# Nanobody substitutions at an interface with ribosomal protein bS16

The starting design is a 121-residue nanobody (VHH) modelled against bacterial small ribosomal subunit protein bS16. All structures and outcomes are computational predictions, not experimental measurements.

Target: MLVKIRLMRIGSKKNPFYRIVATDSRSPRDGKFLEILGHYDPRKKPHHVEINTDRVKDWISKGAQPTVRVGRLISELN

Starting nanobody: QVQLVETGGGLVQPGGSLRLSCAASGFTIDDYYFGWARQVPGKGLEWVSYILPKNLEIYQDSVKGRFTISRDNAKSTVYLQMNSLKPEDTAVYYCATKEEGEDDDDDIISWGQGTQVTVSS

In silico complex, binder last:
Amino acid sequence: MLVKIRLMRIGSKKNPFYRIVATDSRSPRDGKFLEILGHYDPRKKPHHVEINTDRVKDWISKGAQPTVRVGRLISELN
Amino acid sequence: QVQLVETGGGLVQPGGSLRLSCAASGFTIDDYYFGWARQVPGKGLEWVSYILPKNLEIYQDSVKGRFTISRDNAKSTVYLQMNSLKPEDTAVYYCATKEEGEDDDDDIISWGQGTQVTVSS
């Protein structure tokens, strides 16, 4: 099973807010997720990112991979 | 159309080394998310290592300290240096790159054709 770490929108298109979640890579976008790993608010200046880095590292150690968008957010924290 | 071609696979004894190359064409590889995945016989596909923007290198635990990912933007090539190889590293290794898709956080993935790595006495 390939796990990805992706954004899940919980706001609206006009007012977006995201959870950062671990999911099965074959699950539908709006389907079941495995774990909530953080939040991303693109509306703030600077944008607000909270990531549970210990949990992200644990998933990565098991072969999970971030999406492009999540990868950029992770790169910003380093 | 993005094309990725892996080379460098082969047969090697335990403890040996191989260097995989992934030549990319059809785009500039700067800022791109690149990765290596492997398909172990009888098991699913697993990500091994990837390189993110700002050259942030990520490794799964089973290869950390033994494998090194790198890229050479001038040659449009991504490498995986594999040292201290073990029989459990036997797999078909695929290079992949990701682009942000048009839908909510659903990437477009481009895969190479794969290269066989066999670690055996």

Numbering is sequential along each chain, with no antibody scheme applied. The nanobody's Y33 (CDR1), Y50 (CDR2) and K98 (CDR3) gather around the target's A64–T67 loop, while its L52 and P53 meet the following helix at G71 and S75. Acidic CDR3 residues pair with target K4, R29, R69 and R72. Each round is built on, and compared with, the current lead, initially this design.

## Round 1

Y33→H + K54→R ranks worse. Binder Y33 had hydrogen-bonded to target Q65 and the P66 backbone, whereas binder K54 only grazed target S75. The shorter histidine may not reach those partners, but the variant cannot be placed reliably.

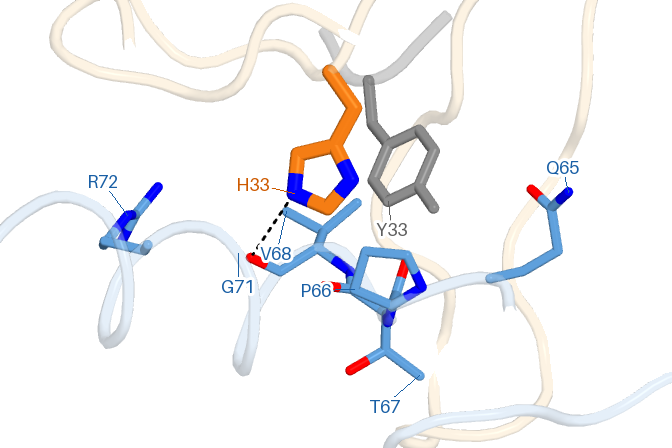
Y33→H near target Q65–V68, with the old side chain gray, the new one orange and target residues blue. The close-ups each come from a single predicted structure, whose polar contacts are dashed; a bond that most other predictions lack is treated as absent in the text.

## Round 2

With L52→P + D107→Y, predicted affinity decreases sharply, and no dependable pose emerges. Binder L52 had rested on target G71, and binder D107 had hydrogen-bonded to the target's V68 backbone. Proline could distort CDR2, and tyrosine is much bulkier than aspartate.

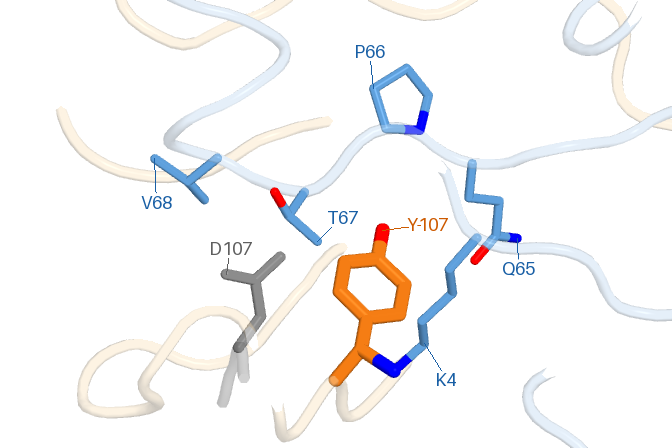
D107→Y beside target K4 and Q65–V68.

## Round 3

Y50→F + L56→I + D104→N is predicted to be deleterious. It removes the hydroxyl of Y50, which bonded to the target's A64 backbone, reshapes the side chain touching target N78, and neutralizes the salt-bridge partner of target R29. The pose is too uncertain to apportion blame.

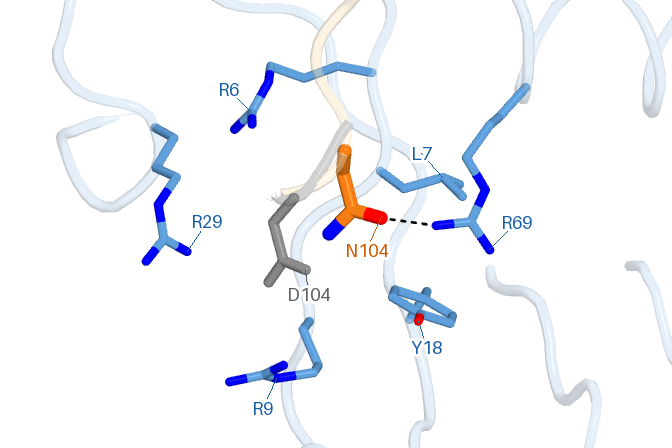
D104→N with target R6, R9, R29 and R69.

## Round 4

L56→Q + D104→G is less likely to bind, by the model. Glutamine makes the residue facing target N78 polar, and glycine cannot form a salt bridge with target R29. Where this variant sits is unresolved.

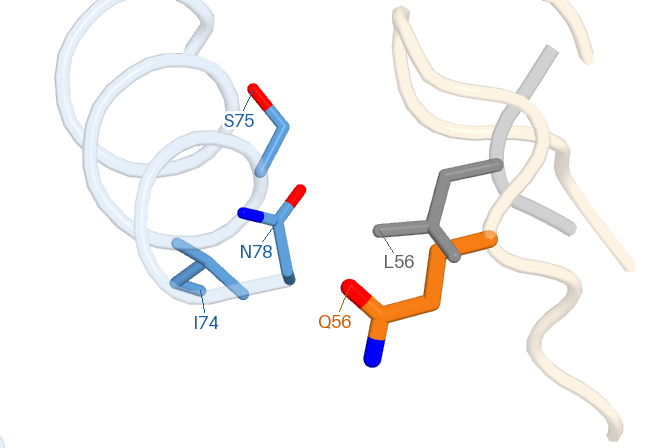
L56→Q near target I74, S75 and N78.

## Round 5

Y32→R + D105→G ranks better and becomes the current lead. Binder position 32 has no steady contact before or after. Glycine gives up D105's hydrogen bonds to target T67 and the L7 backbone, and the bridge from binder D104 to target R29 also disappears. The contacts do not explain the gain; a more flexible or less acidic CDR3 is one possibility.

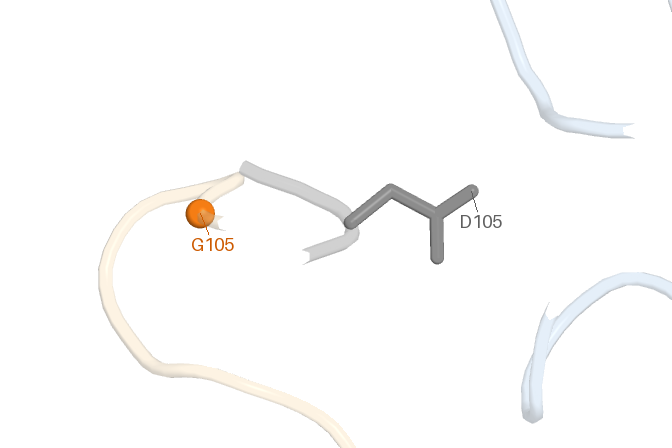
D105→G, with the old binder laid onto the new pose and no target residue close enough to draw.

## Round 6

Predicted affinity decreases with Y33→F + E100→I. Binder F33 touches only target P66, losing the backbone hydrogen bond and the contacts with T67 and V68. Binder I100 still lies against target V68 and R69 but forfeits glutamate's salt bridges to R69 and R72. Either polar loss could matter.

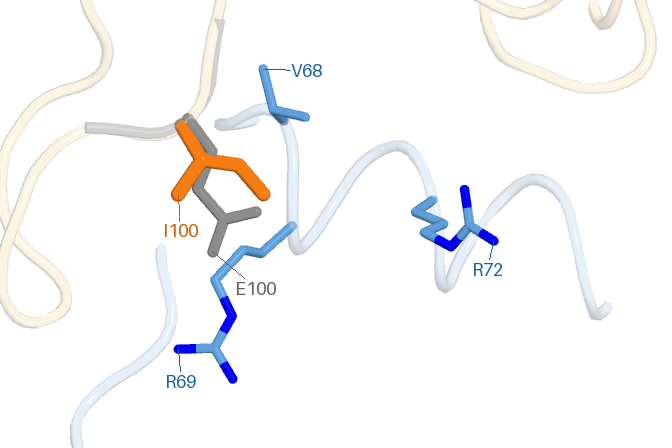
E100→I beside target V68, R69 and R72.

## Round 7

Y33→I + P53→S + E99→S is predicted to be strongly damaging. Binder I33 retains only the contact with target V68. Binder S53 adds a hydrogen bond to target S75, and position 99 remains marginal. The new bond evidently cannot offset the costs, which may include losing proline's rigidity in CDR2.

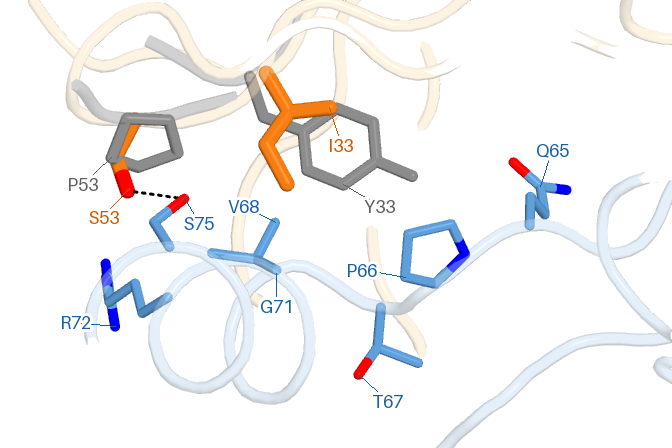
Y33→I + P53→S with target Q65–V68, G71, R72 and S75.

## Round 8

Y50→W + K98→Q + D107→Y ranks far worse, with no trustworthy pose. All three original residues hydrogen-bonded to the target backbone, at A64, P66 and V68 respectively. Two larger rings may crowd this stretch.

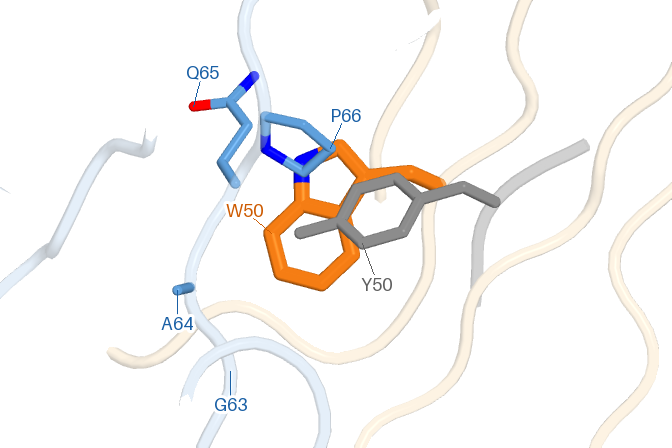
Y50→W beside target G63–P66.

## Round 9

L52→F + L56→M + D107→Y is much less likely to bind, by the model. The leucines had met target G71, I74 and N78, and their replacements remain hydrophobic. No reliable placement is available, but D107→Y, which alters the bond partner of the target's V68 backbone, recurs from rounds 2 and 8 and is a plausible culprit.

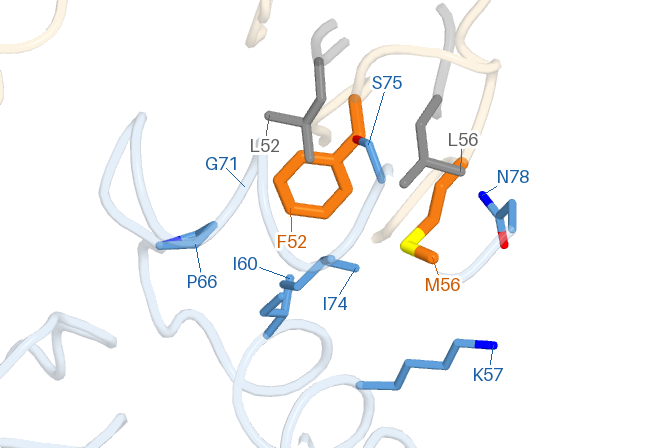
L52→F + L56→M with target P66, G71, I74 and N78.

## Round 10

Predicted affinity increases with Y33→I + L52→F + D104→Y, and all three are carried forward. Binder F52 spans target P66, G71 and I74, where leucine reached only G71. Binder I33 loses tyrosine's bond to the P66 backbone and meets target V68 and G71. Binder Y104, replacing a marginal contact, has no steady partner in this model.

The pose shifts: binder D31 and P53 engage target R72, and binder Y50 exchanges target A64 and Q65 for I60. Glycine lacks a side chain, so the helix at G71 plausibly offers room for a ring, perhaps aided by the smaller residue at binder position 33. Both Y33→I and L52→F appeared in poorer variants, so their partners seem to matter.

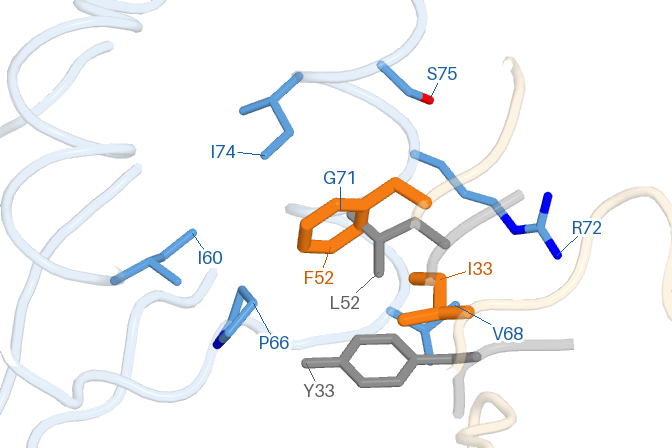
Y33→I + L52→F around target P66, V68, G71 and I74.

## Round 11

F52→G + L56→I ranks far worse, and its pose is uncertain. Glycine removes the ring covering target P66, G71 and I74, probably leaving a gap. Isoleucine reshapes the neighbouring side chain, which lay along target I74, S75 and N78.

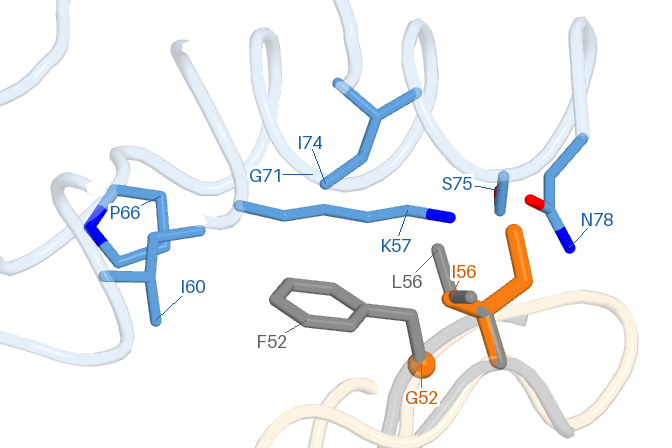
F52→G + L56→I near target G71, I74 and N78, with the variant laid onto the earlier pose.

## Round 12

K98→L + I108→K is predicted to be advantageous, giving a new current lead. Binder position 98 trades a hydrogen bond to the target's P66 backbone for nonpolar contact with V68, and binder L56 gains target K57. Position 108 has no steady partner in either form. Leucine may suit the hydrophobic surroundings better than a charge, although neither substitution is isolated.

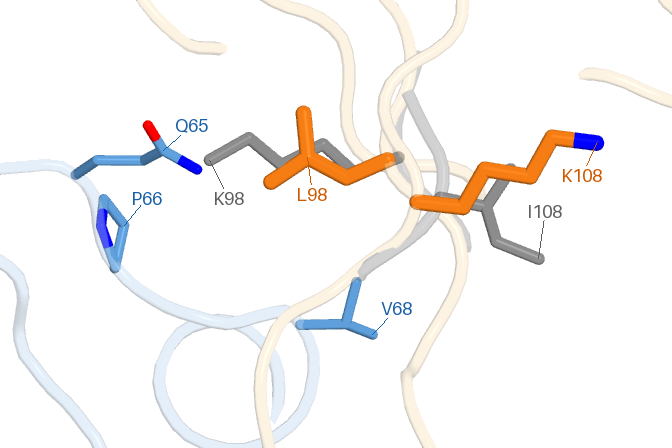
K98→L + I108→K with target Q65, P66 and V68.

## Round 13

Y104→F + D106→E is predicted to be neutral and is not retained. In the current lead, binder Y104 lies against target L7, Y18, Y40 and R69, and binder D106 forms a salt bridge with target K4. F104 has no steady contact, and E106 merely brushes target R29. Losing these interactions without penalty suggests they are dispensable.

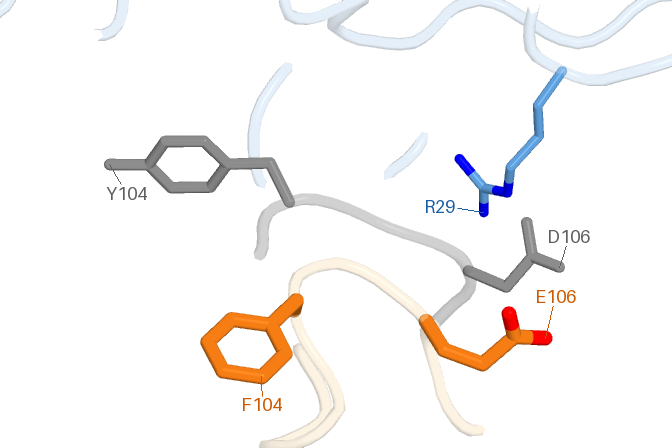
Y104→F + D106→E near target R29, with the old binder laid onto the new pose.

## Round 14

With F52→N + I109→F, predicted affinity decreases steeply, and the complex cannot be modelled with confidence. Binder I109 had only skimmed target Q65. The likelier cause is small, polar asparagine replacing the ring over target P66, G71 and I74.

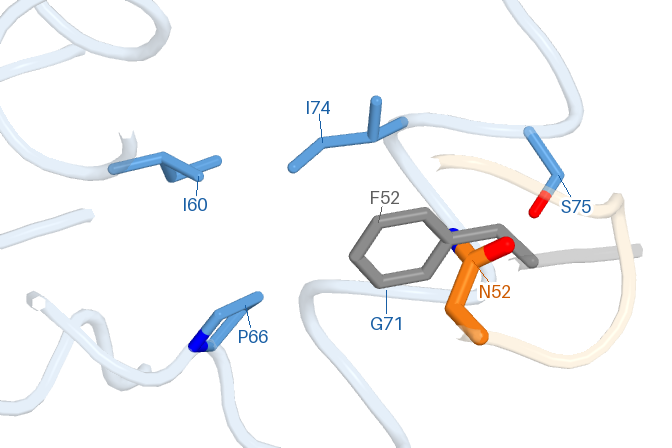
F52→N facing target P66, G71 and I74.

## Round 15

D31→K + Y50→F + L56→S ranks worse. Binder K31 loses the backbone hydrogen bond to target R72, and its positive charge may be unwelcome there. Binder F50 keeps target I60 and P66 and adds Q65. Binder S56 hydrogen-bonds to target N78 but abandons leucine's contacts with K57 and I74, possibly a poor exchange.

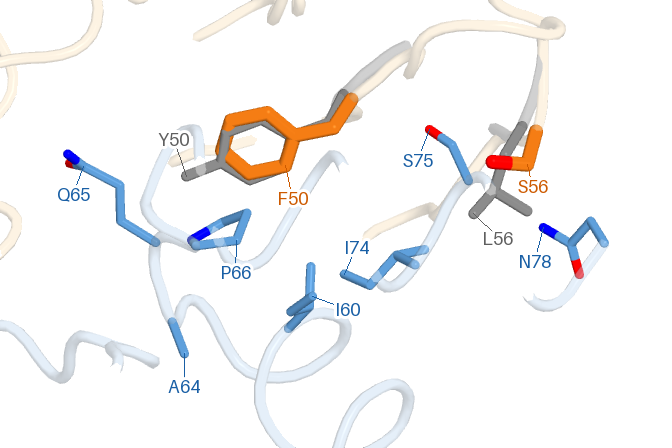
Y50→F + L56→S with target I60, P66, I74 and N78.

## Round 16

F52→L + L56→T + D107→M is predicted to be highly deleterious. Two side chains on the target's helical face shrink, and methionine cannot reproduce aspartate's hydrogen bond to the target's V68 backbone. Without a credible pose, all three remain suspects.

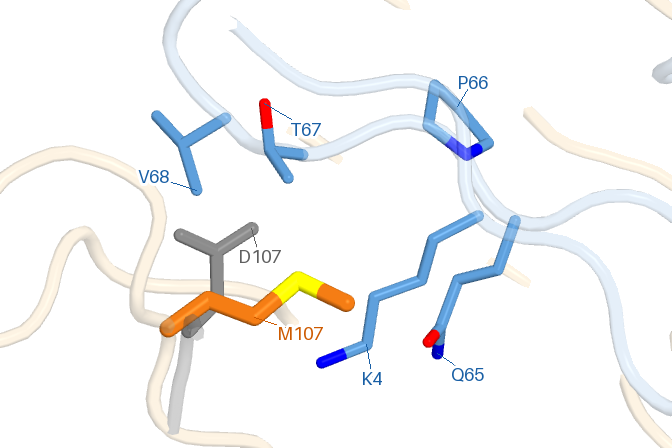
D107→M near target K4 and Q65–V68.

## Round 17

I33→L + Y104→L is less likely to bind, by the model. Binder L33 keeps target V68 but loses G71, and binder L98 also parts from V68. Binder L104 leaves tyrosine's site, forming a backbone hydrogen bond to target R29. Since round 13 tolerated losing that site, poorer packing around position 33 may matter more.

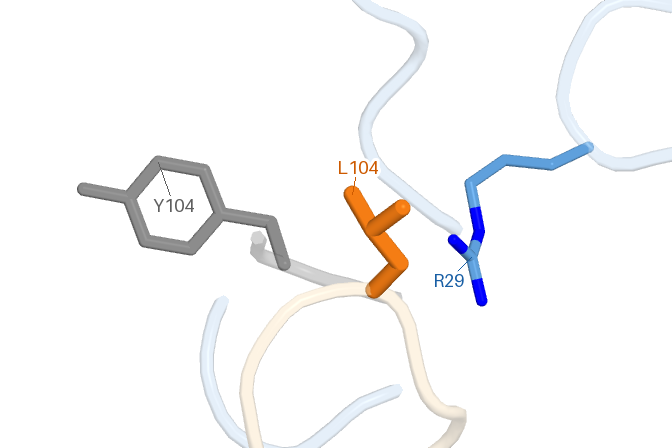
Y104→L near target R29, with the old binder laid onto the new pose.

## Round 18

Y104→D + D107→Y ranks far worse. Binder D104 exchanges the ring's contacts for a salt bridge with target R69. Binder Y107 touches target K4 and T67 and hydrogen-bonds to Q65, but loses V68 and its backbone bond. That loss fits the other results at position 107, though it is never tested alone.

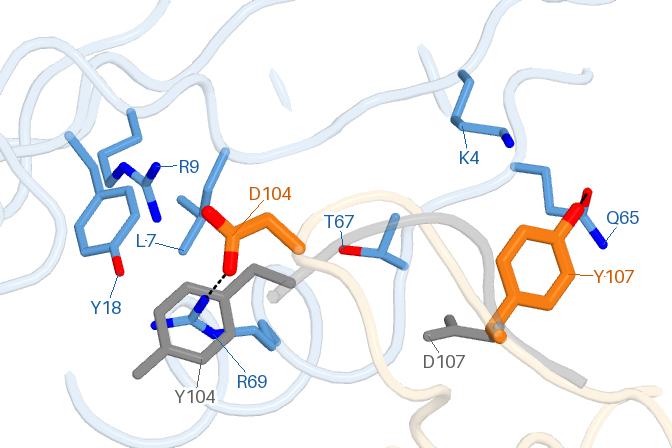
Y104→D + D107→Y with target K4, Q65, T67 and R69.

## What the predictions favor against bS16

The best design comes from round 12 and carries Y32→R + Y33→I + L52→F + K98→L + D104→Y + D105→G + I108→K. It ranks far better than the start, with a confidently predicted interface.

Final nanobody: QVQLVETGGGLVQPGGSLRLSCAASGFTIDDRIFGWARQVPGKGLEWVSYIFPKNLEIYQDSVKGRFTISRDNAKSTVYLQMNSLKPEDTAVYYCATLEEGEDYGDDKISWGQGTQVTVSS

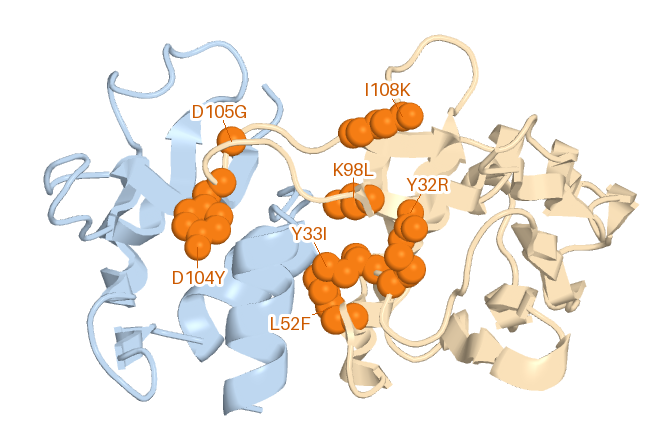
The whole final complex, with the target pale blue, the binder pale orange and side chains that differ from the start as orange spheres.

The predictions favor a hydrophobic centre: an aromatic ring at binder position 52 over target P66, G71 and I74, with I33 and L98 against target V68. Binder Y50, P53 and L56 extend this surface across target I60, S75 and I74, and framework W47 and D61 meet target Q65 and S61–K62.

Around that centre, they favor keeping binder D107 at the target's V68 backbone, binder E100 against target R69, and binder D31 near target R72. The contacts of binder Y104 and D106 appear more negotiable.

Changes to avoid are a small or polar residue at binder position 52, tyrosine or methionine at 107, and replacement of L56: every variant carrying one ranks worse. Because substitutions always come in combination, each of these preferences is an inference.